# An antibody Fv against a halobacterial ArsR-family regulator

The target was an ArsR-family helix-turn-helix transcriptional regulator from Halobacteria: MMSLIGDTKLNILLRLREEPTHGYELAQELNISSGYVYQHLDELQEEGMIAVEESESEGRQRTFYRLTENGEMLLEALGE

The starting binder was an antibody Fv: VH: QITLKESGPTLVKPTQTLTLTCTFSGFSLDTPFVGVSWIRQPPGKALEWLALIRYNGSDDNNPSLKSRLTVTKDTSKNQVVLTMTNMDPVDTATYYCARLARGNEFDYWGQGTLVTVSS VL: DIQMTQSPSSLSTSVGDRVTITCRASQGIFKMLAWYQQKPGKAPKLLIYEASNLESGVASRFSGSGSGTDFTFTISSLQPEDVATYFCQQALGPPSTFGQGTKLEIK

Predicted structure:
Amino acid sequence: MMSLIGDTKLNILLRLREEPTHGYELAQELNISSGYVYQHLDELQEEGMIAVEESESEGRQRTFYRLTENGEMLLEALGE
Amino acid sequence: QITLKESGPTLVKPTQTLTLTCTFSGFSLDTPFVGVSWIRQPPGKALEWLALIRYNGSDDNNPSLKSRLTVTKDTSKNQVVLTMTNMDPVDTATYYCARLARGNEFDYWGQGTLVTVSS
Amino acid sequence: DIQMTQSPSSLSTSVGDRVTITCRASQGIFKMLAWYQQKPGKAPKLLIYEASNLESGVASRFSGSGSGTDFTFTISSLQPEDVATYFCQQALGPPSTFGQGTKLEIK
């Protein structure tokens, strides 16, 4: 069951359920390379599980990610 | 007013250890996801990233130089220190410290200090 | 390491001309790319972050675009004060790597 989406994607979705955040913060919090995180973020966005938005952070426009309703439903379907 | 300034010797003999101090103001290294990097530039050449130390004490060193580099911080003094062992004339360069922003760009730089390695 | 290849290595053009500089990453870096201006004897100055976002206080004639591996930096109308070397930097993560630079001059 848990291997259906992979552990990295699952951990990303679980973290985004807590609150929206930025890709560079995800990489540091999950202790994985930024490239690996962004690859999975692109895939999750393409599948509709997360959405990309812009916000201002310390005077700069930054990309952040949030869980969609589909992403929440996926987590519930996985028993999370 | 974010500023950074490099200090240390400007002339070092081959085989000696270089110690450079970056003193900064206008920000704290306690701020999440912020870091300070050391970057060098040989005369007329490209920038070469050396080392990074982050707010939480984690660090990364350029893998081609990693055995020679140590980076430490003293958050209470707003200082970051680079130590580079076994200096060689090819290490002659201007050495900068720069603030790593949350998006991994370098938004503020010191003026740089030229370090010459010569007999 | 992610290698950044920049072109051209030097460029000489006239005031008012449009300038285009390109940067190619050896692997995909998404939009995690920054552009810097460096004048002789000075530290680099950040111009653009996340490929296309203009840093505060930077003139609007500067712009950037691209994602993945291919990135473009443009000066819409070259001014005398734009004589400098321009560098790209991958901002995906350590080890940070820089392009070799483009030396821009006015002929």
């Amino acid at each position: 069951m848990m291997s259906l989406i992979g552990d990295t994607k699952l951990n990303i979705l679980l973290r985004l359920r807590e609150e929206p955040t930025h890709g560079y913060e995800l990489a540091q919090e999950l202790n994985i390379s930024s490239g690996y995180v962004y690859q999975h973020l692109d895939e999750l966005q393409e599948e509709g599980m997360i959405a990309v938005e812009e916000s201002e952070s310390e005077g700069r426009q930054r990309t952040f990610y949030r869980l969609t309703e589909n992403g929440e439903m996926l987590l519930e379907a996985l028993g999370e | 007013q974010i500023t950074l300034k490099e200090s240390g010797p400007t002339l070092v003999k081959p085989t000696q250890t270089l110690t450079l101090t970056c003193t900064f103001s206008g920000f704290s290294l306690d701020t999440p996801f912020v870091g300070v990097s050391w970057i060098r530039q040989p005369p007329g050449k490209a920038l070469e990233w050396l080392a990074l130390i982050r707010y939480n004490g984690s660090d990364d060193n350029n893998p081609s130089l990693k055995s020679r580099l140590t980076v430490t911080k003293d958050t209470s003094k707003n200082q970051v220190v680079l130590t580079m062992t076994n200096m060689d004339p090819v290490d002659t360069a201007t050495y900068y410290c720069a603030r790593l922003a949350r998006g991994n760009e370098f938004d503020y730089w010191g003026q740089g200090t030229l370090v010459t390695v010569s007999s | 390491d992610i290698q950044m290849t920049q072109s051209p290595s030097s460029l000489s053009t006239s005031v008012g001309d449009r300038v285009t500089i390109t940067c190619r990453a050896s692997q995909g870096i998404f939009k995690m790319l920054a552009w810097y201006q460096q004048k002789p004897g000075k530290a680099p100055k950040l111009l653009i972050y996340e490929a296309s976002n203009l840093e505060s206080g930077v003139a609007s004639r500067f712009s950037g675009s691209g994602s993945g591996t291919d990135f473009t930096f443009t000066i819409s109308s070259l001014q005398p004060e734009d004589v400098a070397t321009y560098f790209c930097q991958q901002a995906l993560g350590p080890p940070s790597t820089f392009g070799q630079g483009t030396k821009l001059e006015i002929k």

Numbering ran sequentially along each chain, not by an antibody scheme. Binder residues are labelled VH or VL, and all others belong to the target.

The site included a strand carrying R60, Q61 and R62, which faced CDR-H3 and CDR-L2. One helix presented E25 and Q28 to VH, while another presented S34, G35, Y38 and D42 to CDR-L1 and CDR-L3. All structures and binding changes were computed, not measured in the lab.

## The strand and the loops facing it

The first step was VL N53Y in CDR-L2, where the asparagine had hydrogen-bonded to the backbone of target Q61. Predicted affinity increased, and this variant became the reference, the best design so far and the basis for the next swap. The tyrosine lay against E54, Q61 and R62 and hydrogen-bonded to E54 and T63, while VL E50 traded its salt bridge with R62 for a hydrogen bond to T63. The ring probably covered surface that asparagine could not reach.

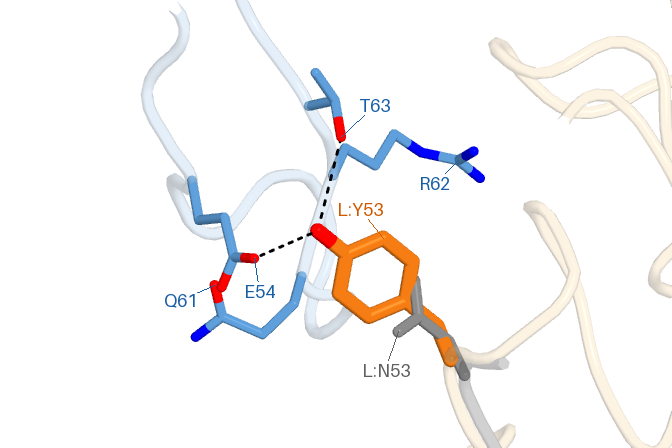
VL N53Y is shown with the old side chain in gray, the new one in orange, and target E54, Q61, R62 and T63 in blue. The close-ups each come from a single predicted structure, whose polar contacts are dashed; the description keeps to bonds found in a majority of the models.

Next came VH R102G in CDR-H3, replacing an arginine that formed a salt bridge with target E25. The result was a large predicted gain, and the swap was kept. The backbones of VH A101 and VH G102 now hydrogen-bonded to R62, and VL E50 regained its bridge to that residue. Removing a bulky, positive side chain may have let the loop settle around R62, outweighing the lost ion pair.

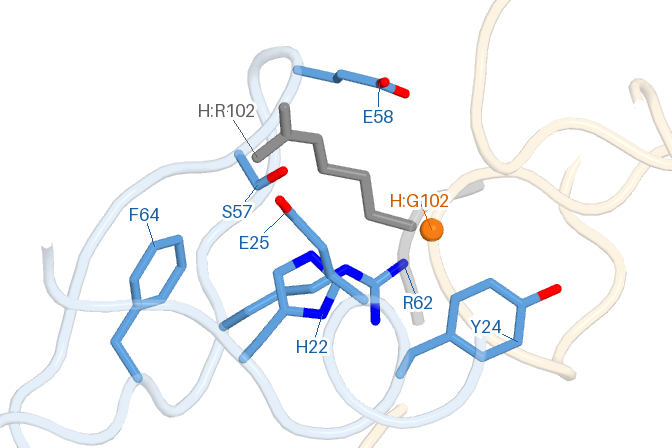
VH R102G is shown near target H22, Y24, E25 and R62.

VL Y53E replaced the ring resting on target E54, Q61 and R62. Computed binding went down sharply, so the tyrosine stayed. The glutamate sat close to E54, and VL E50 lost its hydrogen bonds to T63. Repulsion between like charges probably compounded the loss of packing.

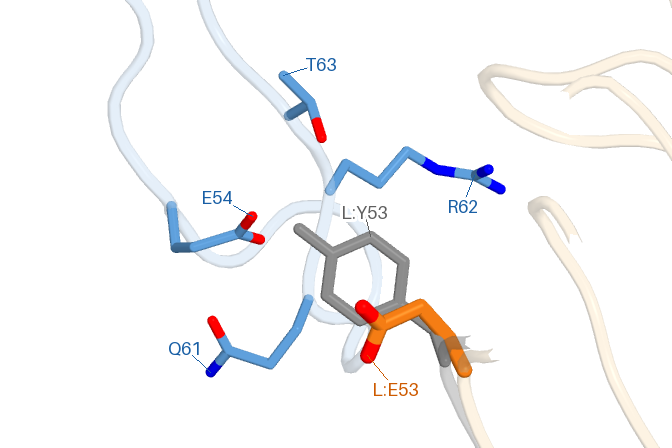
VL Y53E is shown beside target E54, Q61, R62 and T63.

VL Y49D changed a framework tyrosine that lay against target R60 and Q61 and hydrogen-bonded to the Q61 backbone. It produced a large predicted loss and was dropped. The aspartate formed a salt bridge with R60, and VH E105 switched its own bridge from R62 to R60. An extra acid in this already acidic part of the binder may have disturbed the existing charge pairing.

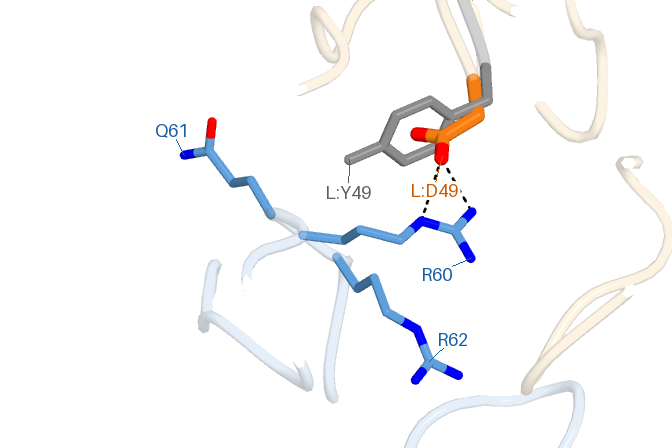
VL Y49D is shown with target R60, Q61 and R62.

## CDR-H1, CDR-H3 and the VL framework

VH P32N replaced a CDR-H1 proline that only grazed target E58. Predicted affinity was essentially unchanged, and the reference stood. The asparagine was just as marginal a neighbour of E58, suggesting that this position contributed little.

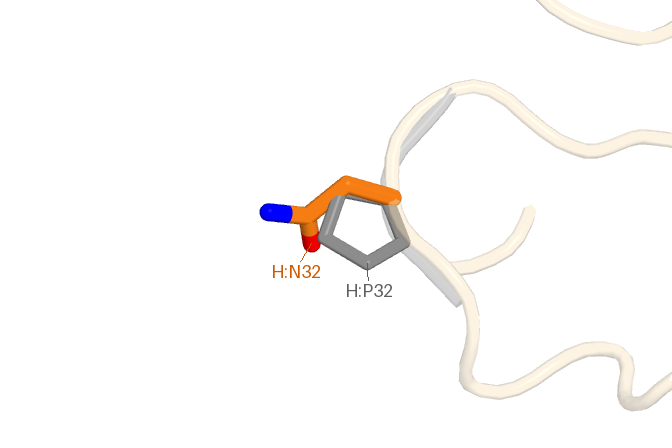
VH P32N is shown with no target residue near enough to draw.

VH G103K put lysine in place of a CDR-H3 glycine in faint contact with target Y24 and R62. Predicted affinity decreased steeply, and glycine was retained. The complex could not be modelled reliably, so there were no contacts to explain the result. The loop may have lacked room for a long side chain, or the charge may have been unwelcome near R62.

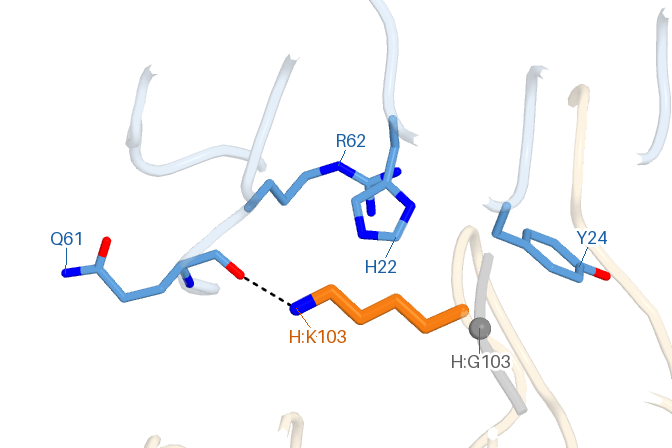
VH G103K is shown near target H22, Y24, Q61 and R62.

The following step, VH D30S, altered a CDR-H1 aspartate with no consistent target contact. It was predicted to be harmless but was not carried forward. Serine found no lasting partner either, consistent with a position outside the interface.

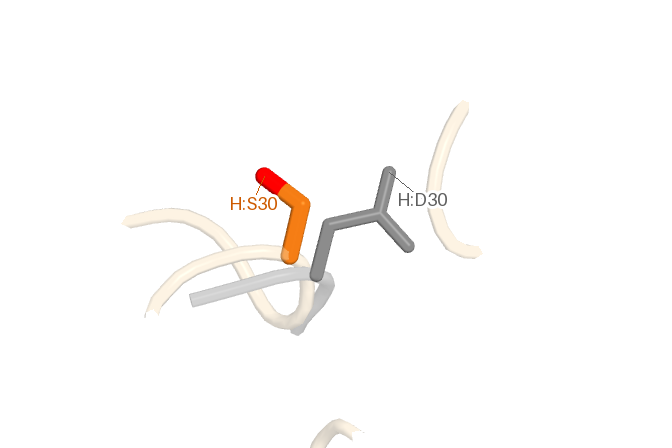
VH D30S is shown without target residues, none being close enough.

VL Y49E returned to the framework tyrosine beside target R60 and Q61. This swap was expected to reduce affinity, though less than aspartate, and was set aside. The glutamate packed against R60 and paired with its charge, while VH A101 and VH E105 both left R62 for R60. Either acid thus seemed to draw CDR-H3 contacts away from R62.

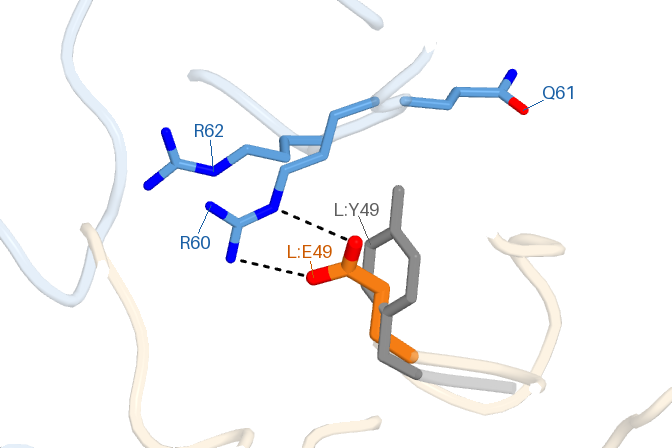
VL Y49E is shown beside target R60, Q61 and R62.

## The VL loops

In CDR-L1, VL F30A trimmed a phenylalanine that spanned target Y38, Q39 and D42. Computed binding went down, and the reference kept its ring. Alanine reached only Y38, so it was probably too small to cover this face of the helix.

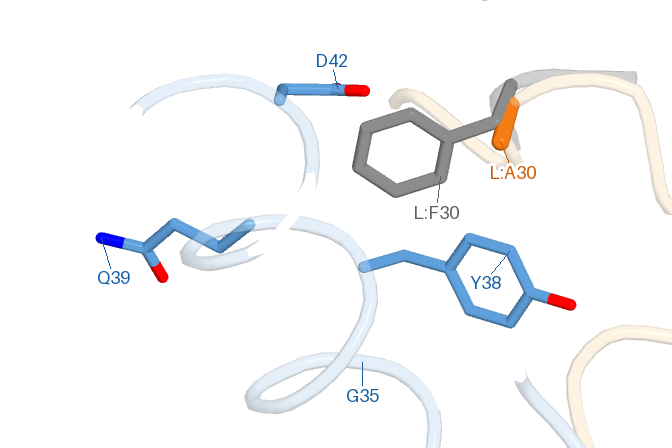
VL F30A is shown with target G35, Y38, Q39 and D42.

In CDR-L3, VL G93D added a side chain where glycine had made no persistent contact. The swap was predicted to be helpful and joined the reference. The aspartate nestled against target S33 and S34 and hydrogen-bonded to the backbone of S34 and G35, while VL F30 extended its packing to G35. Backbone NH groups at the start of a helix often lack partners, and the carboxylate plausibly capped them.

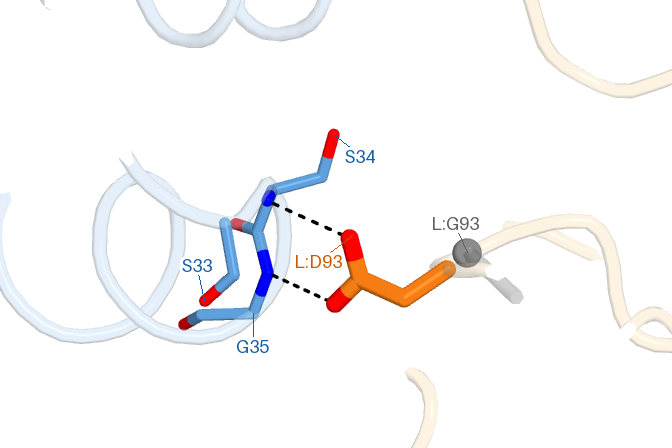
VL G93D is shown next to target S33, S34 and G35.

VL Y53F removed the hydroxyl from the CDR-L2 tyrosine, which hydrogen-bonded to target T63. Computed binding held about level, and the reference did not change. Phenylalanine gave up the bonds to T63 but still covered E54, Q61 and R62. Alongside the asparagine and glutamate variants, this pointed to the aromatic ring as the useful part.

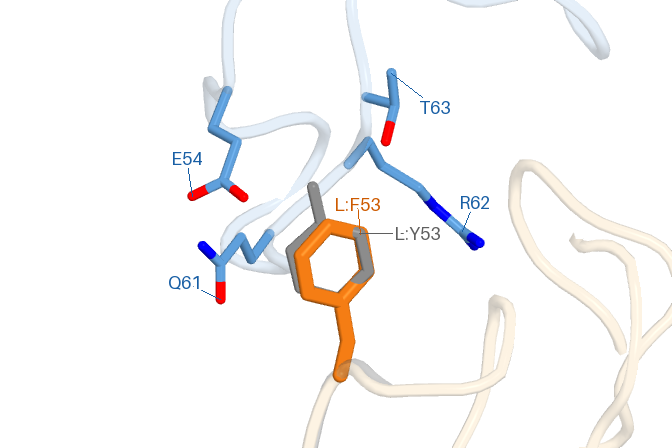
VL Y53F is shown with target E54, Q61, R62 and T63.

VL L92R exchanged a CDR-L3 leucine that touched target S34 and G35 and bonded to S34 through its own backbone. A predicted loss followed, so leucine remained. Arginine preserved the backbone bond and the G35 contact but no longer packed against S34. A compact, nonpolar side chain may have fitted better, particularly as the start of a helix tends to disfavor positive charge.

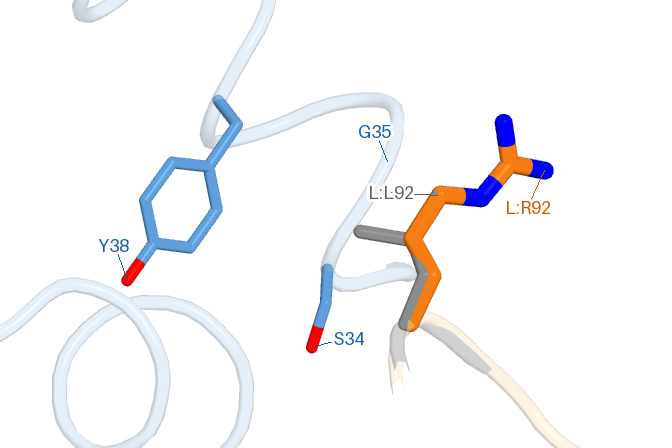
VL L92R is shown near target S34, G35 and Y38.

## Around target R60 and R62

VH E105S replaced the CDR-H3 glutamate that formed a salt bridge with target R62. It was predicted to be harmful and was not adopted. Serine merely brushed R60, and the backbone bonds from VH A101 and VH G102 to R62 disappeared too. New contacts elsewhere, with Y24 and E54, did not compensate. The glutamate probably helped hold R62 where the loop backbone could meet it.

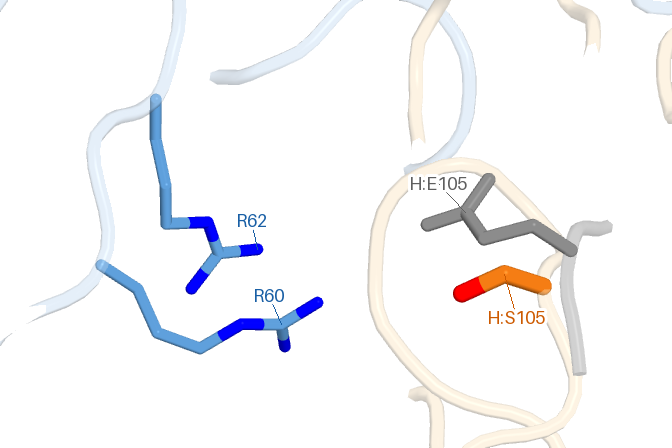
VH E105S is shown with target R60 and R62.

VL Y49N placed an amide where the framework ring met target R60 and Q61. Predicted affinity hardly moved, and tyrosine stayed in the reference. Asparagine made only glancing contact with those residues, and VL E50 lost its bridge to R62. VH E105 gained a bridge to R60, this time without releasing R62. The ring therefore looked dispensable, and the earlier losses here more likely came from negative charge, although those variants lacked VL D93.

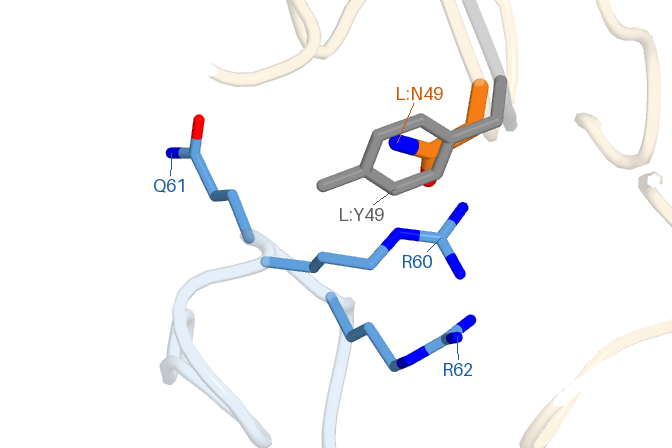
VL Y49N is shown near target R60, Q61 and R62.

VH G102S added a small side chain to the glycine whose backbone bonded to target R62. The swap was predicted to be neutral, leaving the reference as it was. Serine kept that bond, added a backbone bond to H22, and touched and hydrogen-bonded to E25. These additions brought no evident benefit, suggesting that what mattered was a small, uncharged residue that preserved the bond to R62.

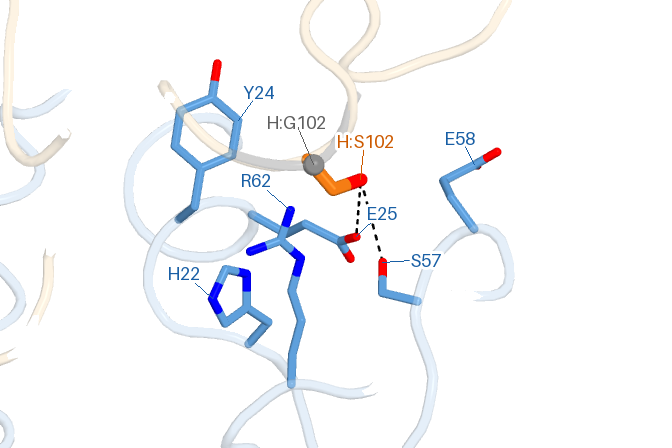
VH G102S is shown among target H22, Y24, E25 and R62.

## The helix face at target Y38

VL F30R substituted arginine for the CDR-L1 ring, which by then covered target G35, Y38, Q39 and D42. Predicted affinity decreased, and phenylalanine was retained. Arginine contacted Y38 and formed a salt bridge with D42, but lost the packing against G35 and Q39. As with alanine, reduced coverage of the helix was the likely cost, and an ion pair did not repay it.

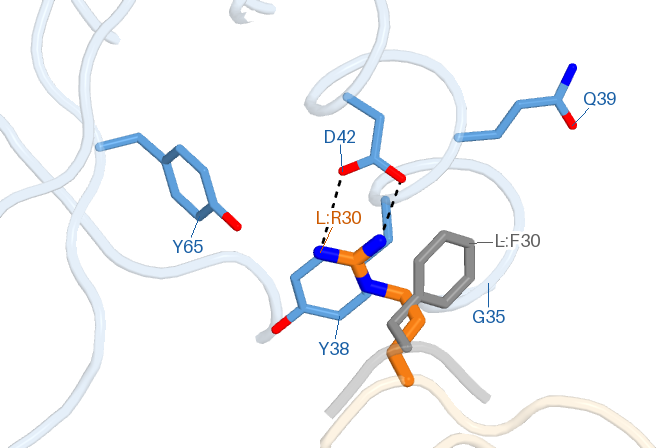
VL F30R is shown beside target G35, Y38, Q39 and D42.

## The whole interface

The best design overall combined VL N53Y, VH R102G and VL G93D: VH: QITLKESGPTLVKPTQTLTLTCTFSGFSLDTPFVGVSWIRQPPGKALEWLALIRYNGSDDNNPSLKSRLTVTKDTSKNQVVLTMTNMDPVDTATYYCARLAGGNEFDYWGQGTLVTVSS VL: DIQMTQSPSSLSTSVGDRVTITCRASQGIFKMLAWYQQKPGKAPKLLIYEASYLESGVASRFSGSGSGTDFTFTISSLQPEDVATYFCQQALDPPSTFGQGTKLEIK

Its interface was modelled with confidence, and together these swaps were expected to enhance affinity greatly over the start.

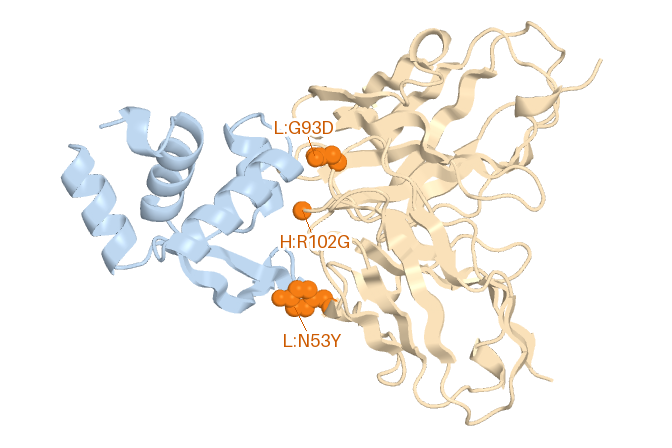
The final complex is shown with the target in pale blue, the binder in pale orange, and side chains that differ from the start as orange spheres.

Along the target strand, the predictions favored an aromatic ring at VL 53, either tyrosine or phenylalanine. Around R62, they favored glutamate at VH 105, a small residue such as glycine or serine at VH 102, and glycine over lysine at VH 103. VH D107 and VL E55 paired with R60, although neither was varied. On the Y38 helix, the preferred residues were phenylalanine at VL 30 across its face, with leucine at VL 92 and aspartate at VL 93 near its start.

The predictions disfavored acids at VL 49 or VL 53, alanine at VL 30, and long positive side chains at VH 102, VH 103, VL 30 or VL 92. Broad packing and an intact network around R62 appeared to count for more than an extra salt bridge.